Substitutions in a nanobody designed against ENPP4

The target was human ENPP4 (UniProt Q9Y6X5).

Target sequence: LPPKLLLVSFDGFRADYLKNYEFPHLQNFIKEGVLVEHVKNVFITKTFPNHYSIVTGLYEESHGIVANSMYDAVTKKHFSDSNDKDPFWWNEAVPIWVTNQLQENRSSAAAMWPGTDVPIHDTISSYFMNYNSSVSFEERLNNITMWLNNSNPPVTFATLYWEEPDASGHKYGPEDKENMSRVLKKIDDLIGDLVQRLKMLGLWENLNVIITSDHGMTQCSQDRLINLDSCIDHSYYTLIDLSPVAAILPKINRTEVYNKLKNCSPHMNVYLKEDIPNRFYYQHNDRIQPIILVADEGWTIVLNESSQKLGDHGYDNSLPSMHPFLAAHGPAFHKGYKHSTINIVDIYPMMCHILGLKPHPNNGTFGHTKCLLVDQWCI

Starting nanobody, numbered sequentially along the chain: EVQLVESGGGLVQPGGSLRLSCAASGFTFDDYAMSWVRQAPGKGLEWVADIYQDGSEKYYVDSVKGRFTISRDNAKKSLYLQMNSLRAEDTAVYYCAKESYNILTGYSFDYRGQGTLVTVSS

Co-folded model of the target and the binder:
Amino acid sequence: LPPKLLLVSFDGFRADYLKNYEFPHLQNFIKEGVLVEHVKNVFITKTFPNHYSIVTGLYEESHGIVANSMYDAVTKKHFSDSNDKDPFWWNEAVPIWVTNQLQENRSSAAAMWPGTDVPIHDTISSYFMNYNSSVSFEERLNNITMWLNNSNPPVTFATLYWEEPDASGHKYGPEDKENMSRVLKKIDDLIGDLVQRLKMLGLWENLNVIITSDHGMTQCSQDRLINLDSCIDHSYYTLIDLSPVAAILPKINRTEVYNKLKNCSPHMNVYLKEDIPNRFYYQHNDRIQPIILVADEGWTIVLNESSQKLGDHGYDNSLPSMHPFLAAHGPAFHKGYKHSTINIVDIYPMMCHILGLKPHPNNGTFGHTKCLLVDQWCI
Amino acid sequence: EVQLVESGGGLVQPGGSLRLSCAASGFTFDDYAMSWVRQAPGKGLEWVADIYQDGSEKYYVDSVKGRFTISRDNAKKSLYLQMNSLRAEDTAVYYCAKESYNILTGYSFDYRGQGTLVTVSS
Repeated sequence: LPPKLLLVSFDGFRADYLKNYEFPHLQNFIKEGVLVEHVKNVFITKTFPNHYSIVTGLYEESHGIVANSMYDAVTKKHFSDSNDKDPFWWNEAVPIWVTNQLQENRSSAAAMWPGTDVPIHDTISSYFMNYNSSVSFEERLNNITMWLNNSNPPVTFATLYWEEPDASGHKYGPEDKENMSRVLKKIDDLIGDLVQRLKMLGLWENLNVIITSDHGMTQCSQDRLINLDSCIDHSYYTLIDLSPVAAILPKINRTEVYNKLKNCSPHMNVYLKEDIPNRFYYQHNDRIQPIILVADEGWTIVLNESSQKLGDHGYDNSLPSMHPFLAAHGPAFHKGYKHSTINIVDIYPMMCHILGLKPHPNNGTFGHTKCLLVDQWCI
Repeated sequence: EVQLVESGGGLVQPGGSLRLSCAASGFTFDDYAMSWVRQAPGKGLEWVADIYQDGSEKYYVDSVKGRFTISRDNAKKSLYLQMNSLRAEDTAVYYCAKESYNILTGYSFDYRGQGTLVTVSS
């Protein structure tokens, strides 16, 4: 029988939450499996880019989902919450669920993972849920387990996405210990429910499960605002994305727009596209705008004097506050093994190995994850 | 256009009570969770309480638990904060906030009202 894999994301789960809060169920999961304490994610450290990087093994410039808000100047298309299902945006890469279900006698299932309700290369996940944030974790889990247990051809790869603790991290900020403790306890209970359901259905012993996240969260403040309107008139540019990485499409000479912005704040870096640091791997895609503004950690770029968030993410991917974790359990994984760091793009070739799939060309390094796997020499 | 209008603040002695109100318009009030946030002089914003769309769940910051009660009236499109046993450290401008979640932009608050000042002093 082909091996099976369930990939679970809890959005915005900062790596150091594991050390600073109690997770009896997740700790039990880790104790019988593996932990990667830090996952270095891709820049920008936003939800859609990082979820697509996990499932493609590619940096954003290569897979084309370069932000949560994008503009393509050739086609005049805008990527937003009203237009995120257009396959045009997603077709620059092949996600693992497409590769998986094109294999003989295999299918894929998805509960809300970004992109799984889109026909990518004319192929949509064999079983999926249209995105709807009001659908409970219980219902998402019910569908996933039903598909894993009752499908022909069998579901060998499944994904499950949950919006917390990202939503609460934005709401309270990660420094609100009381409220984050309450939220994280609820998430730990959901992990307990997940494991219990898999055991009750007879899936647990032969299913590989990865629990991970896309990014962390940092504290914001009304004392740390960068007012873009004080530096430049709206008429000189089109704003494609605002904070903490602003994407600026000049309406006048690019150098003139750059010069108006470069001294706007000591807490913001202003880059011409060709000057974006190489370590970001964030340059070689037409959806990356001619000028980007990168706020310092905890600073918010605004068009007025107020901010709508107490916590945020999207900052430099070298920041530990932006890093998620990865935990895994199942027949492919060691028991009780802890690893310090991997790159988020490394998850894709590891998953392909577990599933016996040939990976597409990607930026991941299989060697970084070998020590997690029972069938590999760890050296 | 989302509009949130806070009222009911004022000067009160320690141990006293106030009831804050928020009149909401420009959106379907029943579809959104609502919050109270506050800003003390020279301090950052602090979340105080929230309430689910149907009023079924209510949460509070630890410093106000047992003293403050959040409520809503969906028919009147109104949000309330009953504040009892007030302390000097409760002095702040209080803002009503509409909560939104979007998978692309994450969780956000809209608190564009003027706020209402609560001053607790003897």

All structures and effects on binding were computed rather than measured.

The predicted binding outlook for the nanobody mutant N102D/F109W was neutral. Both positions lay in CDR3, the third complementarity-determining region. N102 had rested against target D81 and hydrogen-bonded to it, whereas aspartate put a negative charge beside that acid. W109 leaned on target Q308 just as the phenylalanine had. Either both effects were small or they cancelled, and the starting sequence remained the working design.

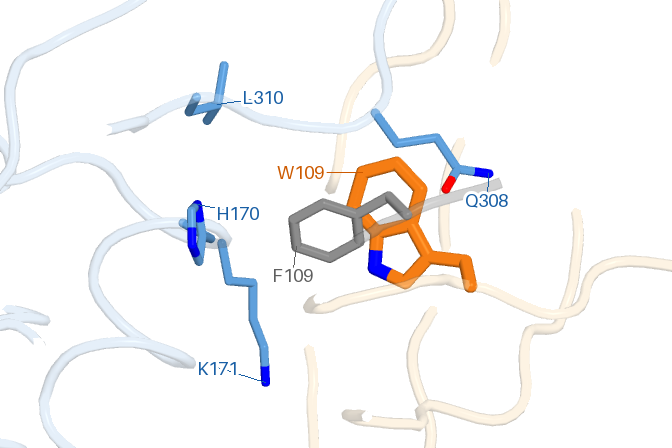
F109W beside target H170, K171, Q308 and L310, with the old side chain in gray, the new one in orange and target residues in blue. Here and below, any dashes link polar atoms that lie close in one sampled model; the text follows the consensus of the predictions, so the two can differ.

Following N102D/S108E, the modelled complex was probably less stable, and the mutant was set aside. Position 102 lost its hold on target D81. Farther along CDR3, S108 had only grazed target Q308, and glutamate found no lasting partner. The loop may have suffered from giving up a hydrogen bond while acquiring unpaired charges.

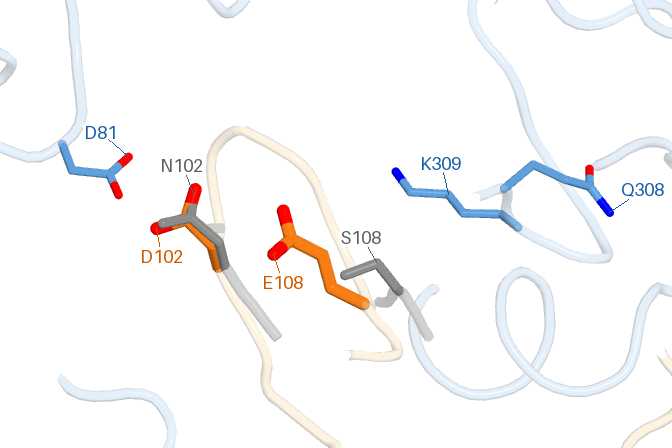
N102D/S108E with target D81, Q308 and K309.

The N102D/S108R mutant was dropped, its predicted binding probably worse. D102 sat near the like charge of target D81, and R108 made no settled contact. Since opposite charges at binder position 108 gave the same result, suspicion fell on the shared N102D, although loss of the serine could also have mattered.

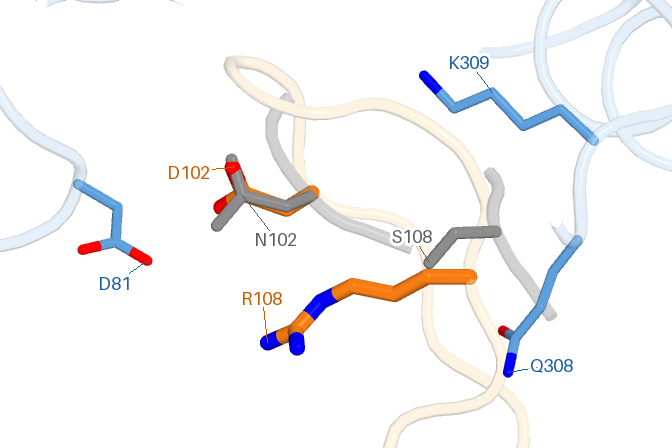
N102D/S108R with target D81, Q308 and K309.

For I103W, the computed binding outlook was strongly positive. In CDR3, the isoleucine had lain against target F48, Y131 and Y161. Tryptophan kept these aromatic neighbours and also reached target M112, W113 and P114, suggesting that its broad ring filled a hydrophobic pocket that isoleucine had left partly empty. The large gain came despite the loss of the hydrogen bond from binder N102 to target D81. This mutant became the working design.

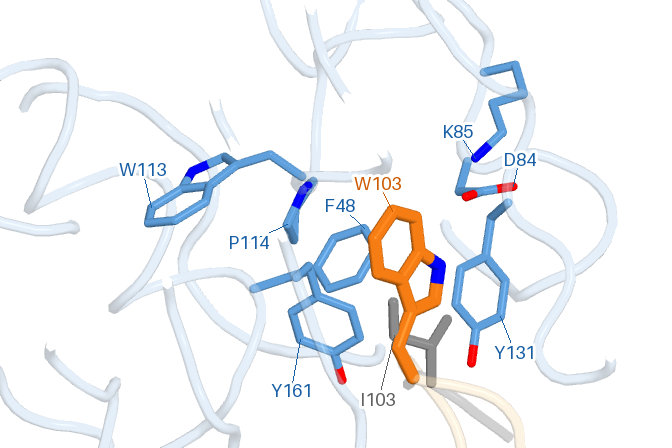
I103W among target F48, W113, P114, Y131 and Y161.

Following T105R, the complex was predicted to be about equally stable. The CDR3 threonine had only brushed target D81, and arginine formed a salt bridge with it, while a backbone hydrogen bond between binder Y101 and target S133 disappeared. Charged groups must shed water to pair, which may also have offset the benefit. T105 was retained.

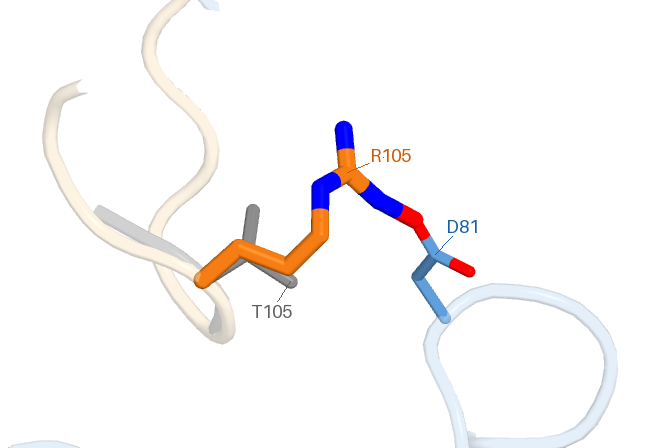
T105R next to target D81.

The L104Q mutant brought no real gain or loss in predicted binding and was not adopted. In CDR3, leucine had touched target F48, N68, F79, D81 and D84. Glutamine gave up F79 but added a hydrogen bond to the backbone of target N68, apparently an even trade of nonpolar contact for polar contact.

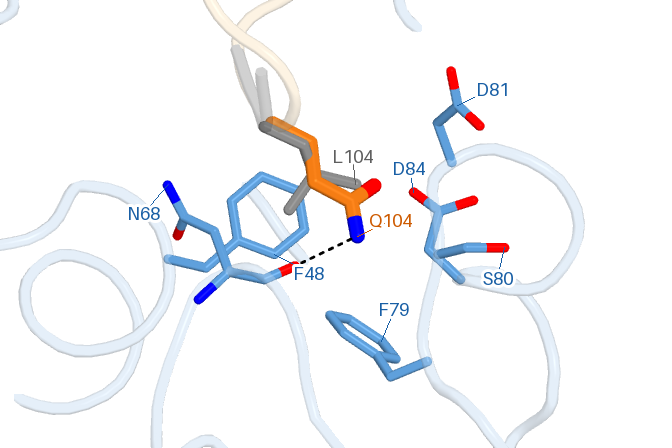
L104Q surrounded by target F48, N68, F79, S80, D81 and D84.

The modelled binding outlook for F109T was neutral. The phenylalanine ring had rested on target Q308, and the much smaller threonine hydrogen-bonded to the same residue. An aromatic ring thus seemed dispensable at this CDR3 position, but with nothing gained, F109 stayed.

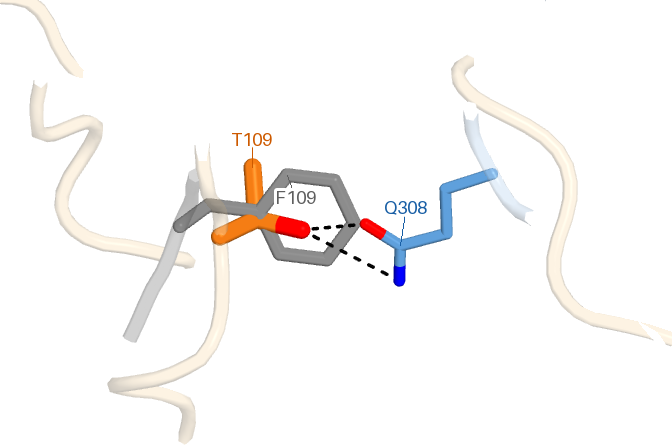
F109T beside target Q308.

Following Y52W/L104Q, the computed complex was slightly more stable, and both substitutions entered the working design. In CDR2, tryptophan preserved the tyrosine's contact with target K186 and added a hydrogen bond to target Y172. Q104, unlike leucine, missed target F79, but its side chain hydrogen-bonded to the target backbone at N68 and D81. Because L104Q alone had been neutral, the gain plausibly came from W52, either by itself or together with the glutamine.

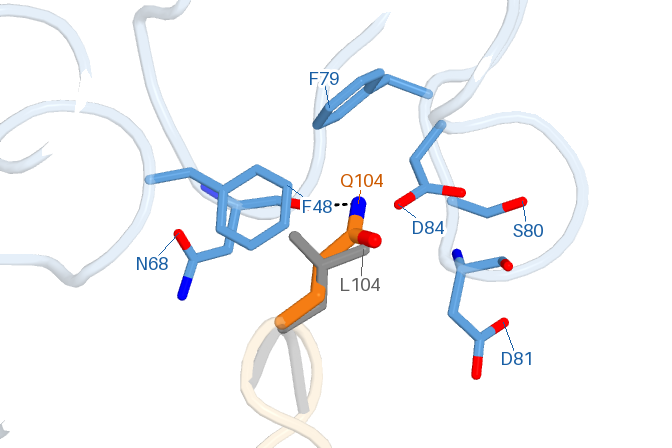
L104Q with target F48, N68, F79, S80, D81 and D84.

The Q104K/Y107F/Y111H mutant was kept as the new working design, being predicted to bind slightly better. K104 exchanged the glutamine's side-chain hydrogen bonds for salt bridges to target D81 and D84, lay against target F48 and F79, and preserved a backbone hydrogen bond to target N68. Elsewhere in CDR3, F107 touched target K171 as the tyrosine had, and neither residue at 111 engaged the target steadily. Lysine, a hydrocarbon stalk with a positive tip, suits a site that is both aromatic and acidic. It offered the readiest explanation, although its contribution was not isolated.

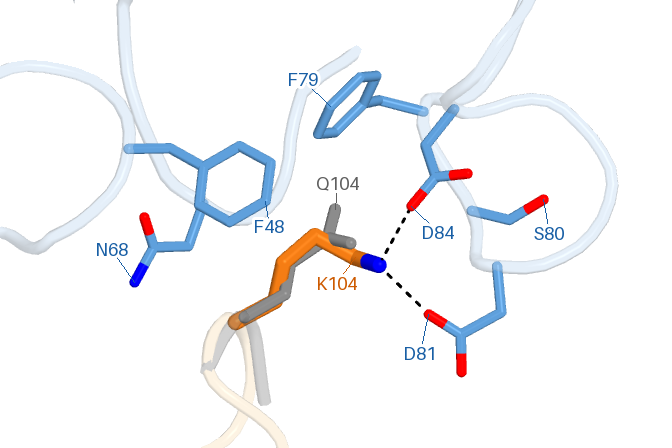
Q104K among target F48, N68, F79, D81 and D84.

For W103Y, the predicted binding outlook was neutral. Tyrosine held on to target F48, P114, Y131 and Y161 but no longer reached M112 or W113. New hydrogen bonds, to target K85 and through the backbone to target Y131, may have compensated for the smaller ring. W103 was retained, although either aromatic residue appeared to serve.

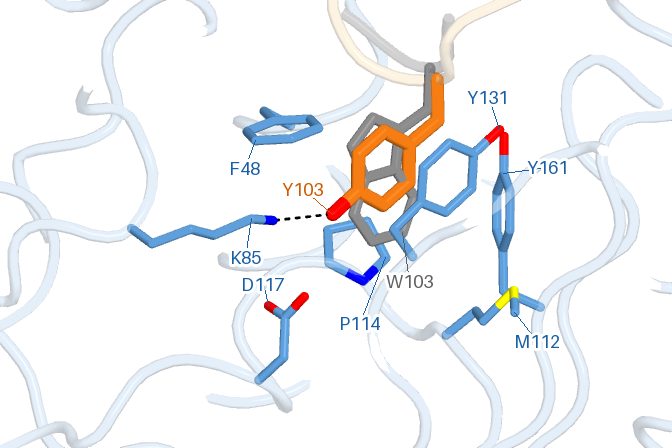
W103Y with target F48, K85, M112, P114, Y131 and Y161.

Following Q53Y, the modelled complex was slightly less stable, so the glutamine stayed. Neither side chain at this CDR2 position made a lasting contact with the target, but the adjacent binder residue W52 lost its hydrogen bond to target Y172. The effect may therefore have been indirect, with the bulkier residue altering how the loop presented its neighbour.

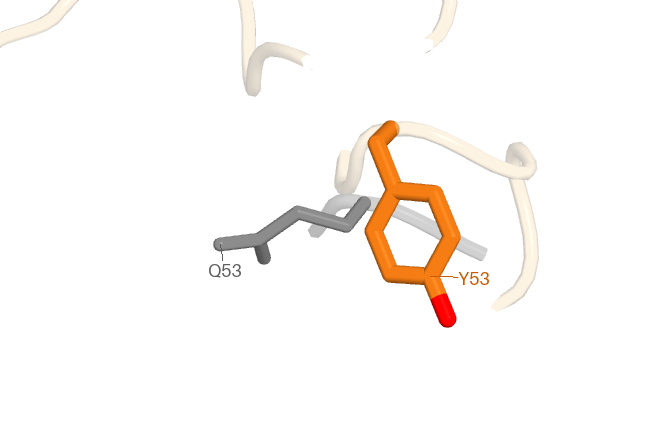
Q53Y, with no target residue near enough to be drawn.

The W103Y/T105R mutant was expected to bind about as well as the working design and was not carried forward. Y103 again traded target M112 and W113 for a hydrogen bond to target K85. R105 replaced the threonine's glancing contact with target K309 by a salt bridge to target D81, and binder Y101 again lost its backbone hydrogen bond to target S133. Two substitutions that had been neutral separately thus offered no advantage together.

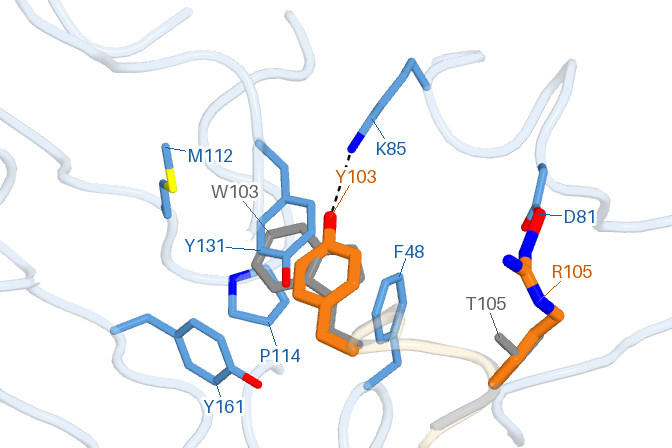
W103Y/T105R with target F48, D81, K85, P114, Y131 and Y161.

The computed binding outlook for D54S/F107Y was neutral, leaving the working design unchanged. Position 54 in CDR2 had no steady partner as either aspartate or serine, and the restored Y107 lay against target K171 as the phenylalanine had. The hydroxyl at binder position 107 therefore seemed to matter little, which was consistent with K104 having supplied the earlier gain.

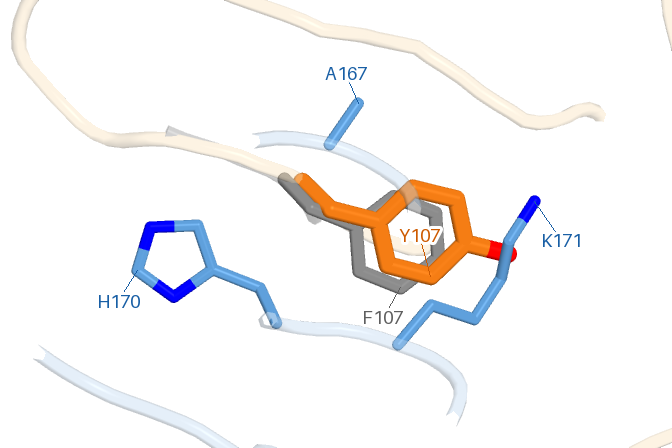
F107Y near target A167, H170 and K171.

Following N102K, the complex was predicted to be far less stable, and the mutant was rejected. Asparagine had made only light contact with target D81 and Y131. Lysine touched target S82 and made backbone hydrogen bonds to target D81 and S133, but formed no salt bridge. The nanobody also shifted on the target, and binder D50 and W52 both lost their hydrogen bonds to target Y172. The long side chain may have been impossible to accommodate without displacing CDR2.

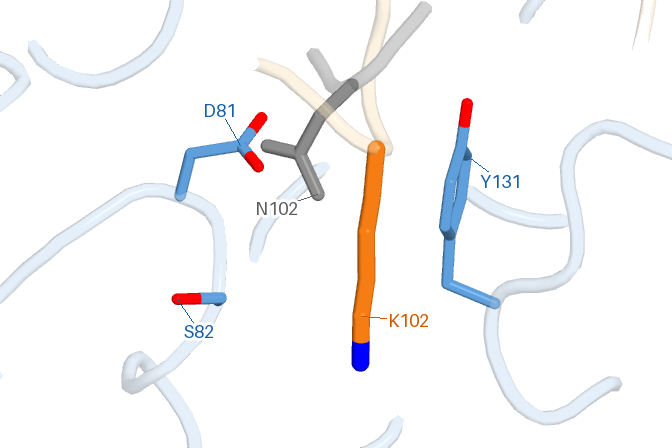
N102K beside target D81, S82 and Y131.

The best design overall carried Y52W/I103W/L104K/Y107F/Y111H. It was predicted to bind far better than the starting nanobody, and its interface was modelled with confidence.

Final sequence: EVQLVESGGGLVQPGGSLRLSCAASGFTFDDYAMSWVRQAPGKGLEWVADIWQDGSEKYYVDSVKGRFTISRDNAKKSLYLQMNSLRAEDTAVYYCAKESYNWKTGFSFDHRGQGTLVTVSS

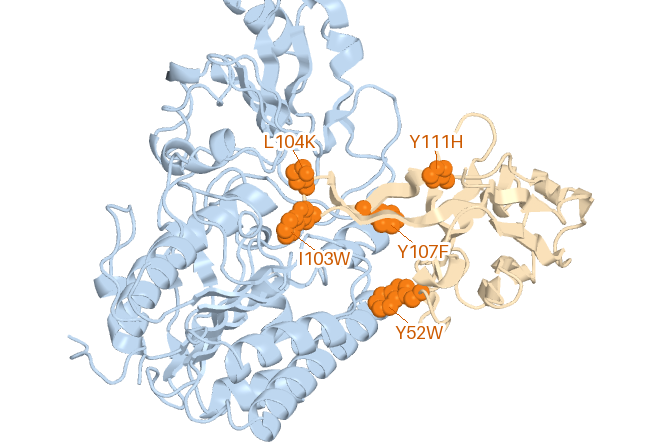
The final complex, with the target in pale blue, the nanobody in pale orange and side chains that differ from the start as orange spheres.

Above all, the predictions favored a large aromatic residue at binder position 103, tryptophan or tyrosine, in the pocket lined by target F48, P114, Y131 and Y161. Smaller gains, both from combined substitutions, accompanied tryptophan at 52, against target Y172 and K186, and lysine at 104, reaching past target F48 and F79 to D81 and D84. The favored design also kept binder D50 and E99 paired with target K171, an aromatic ring at 107 against that same lysine, and binder E57 paired with target R182 and K186, although these acids were never varied.

The predictions favored leaving asparagine at binder position 102, where lysine was very costly and aspartate appeared only in neutral or probably worse mutants. They leaned against tyrosine at 53 and gave no support to a charge at 108. Nor did they reward every added polar contact, since neither a salt bridge from 105 nor a hydrogen bond from 109 improved the expected binding.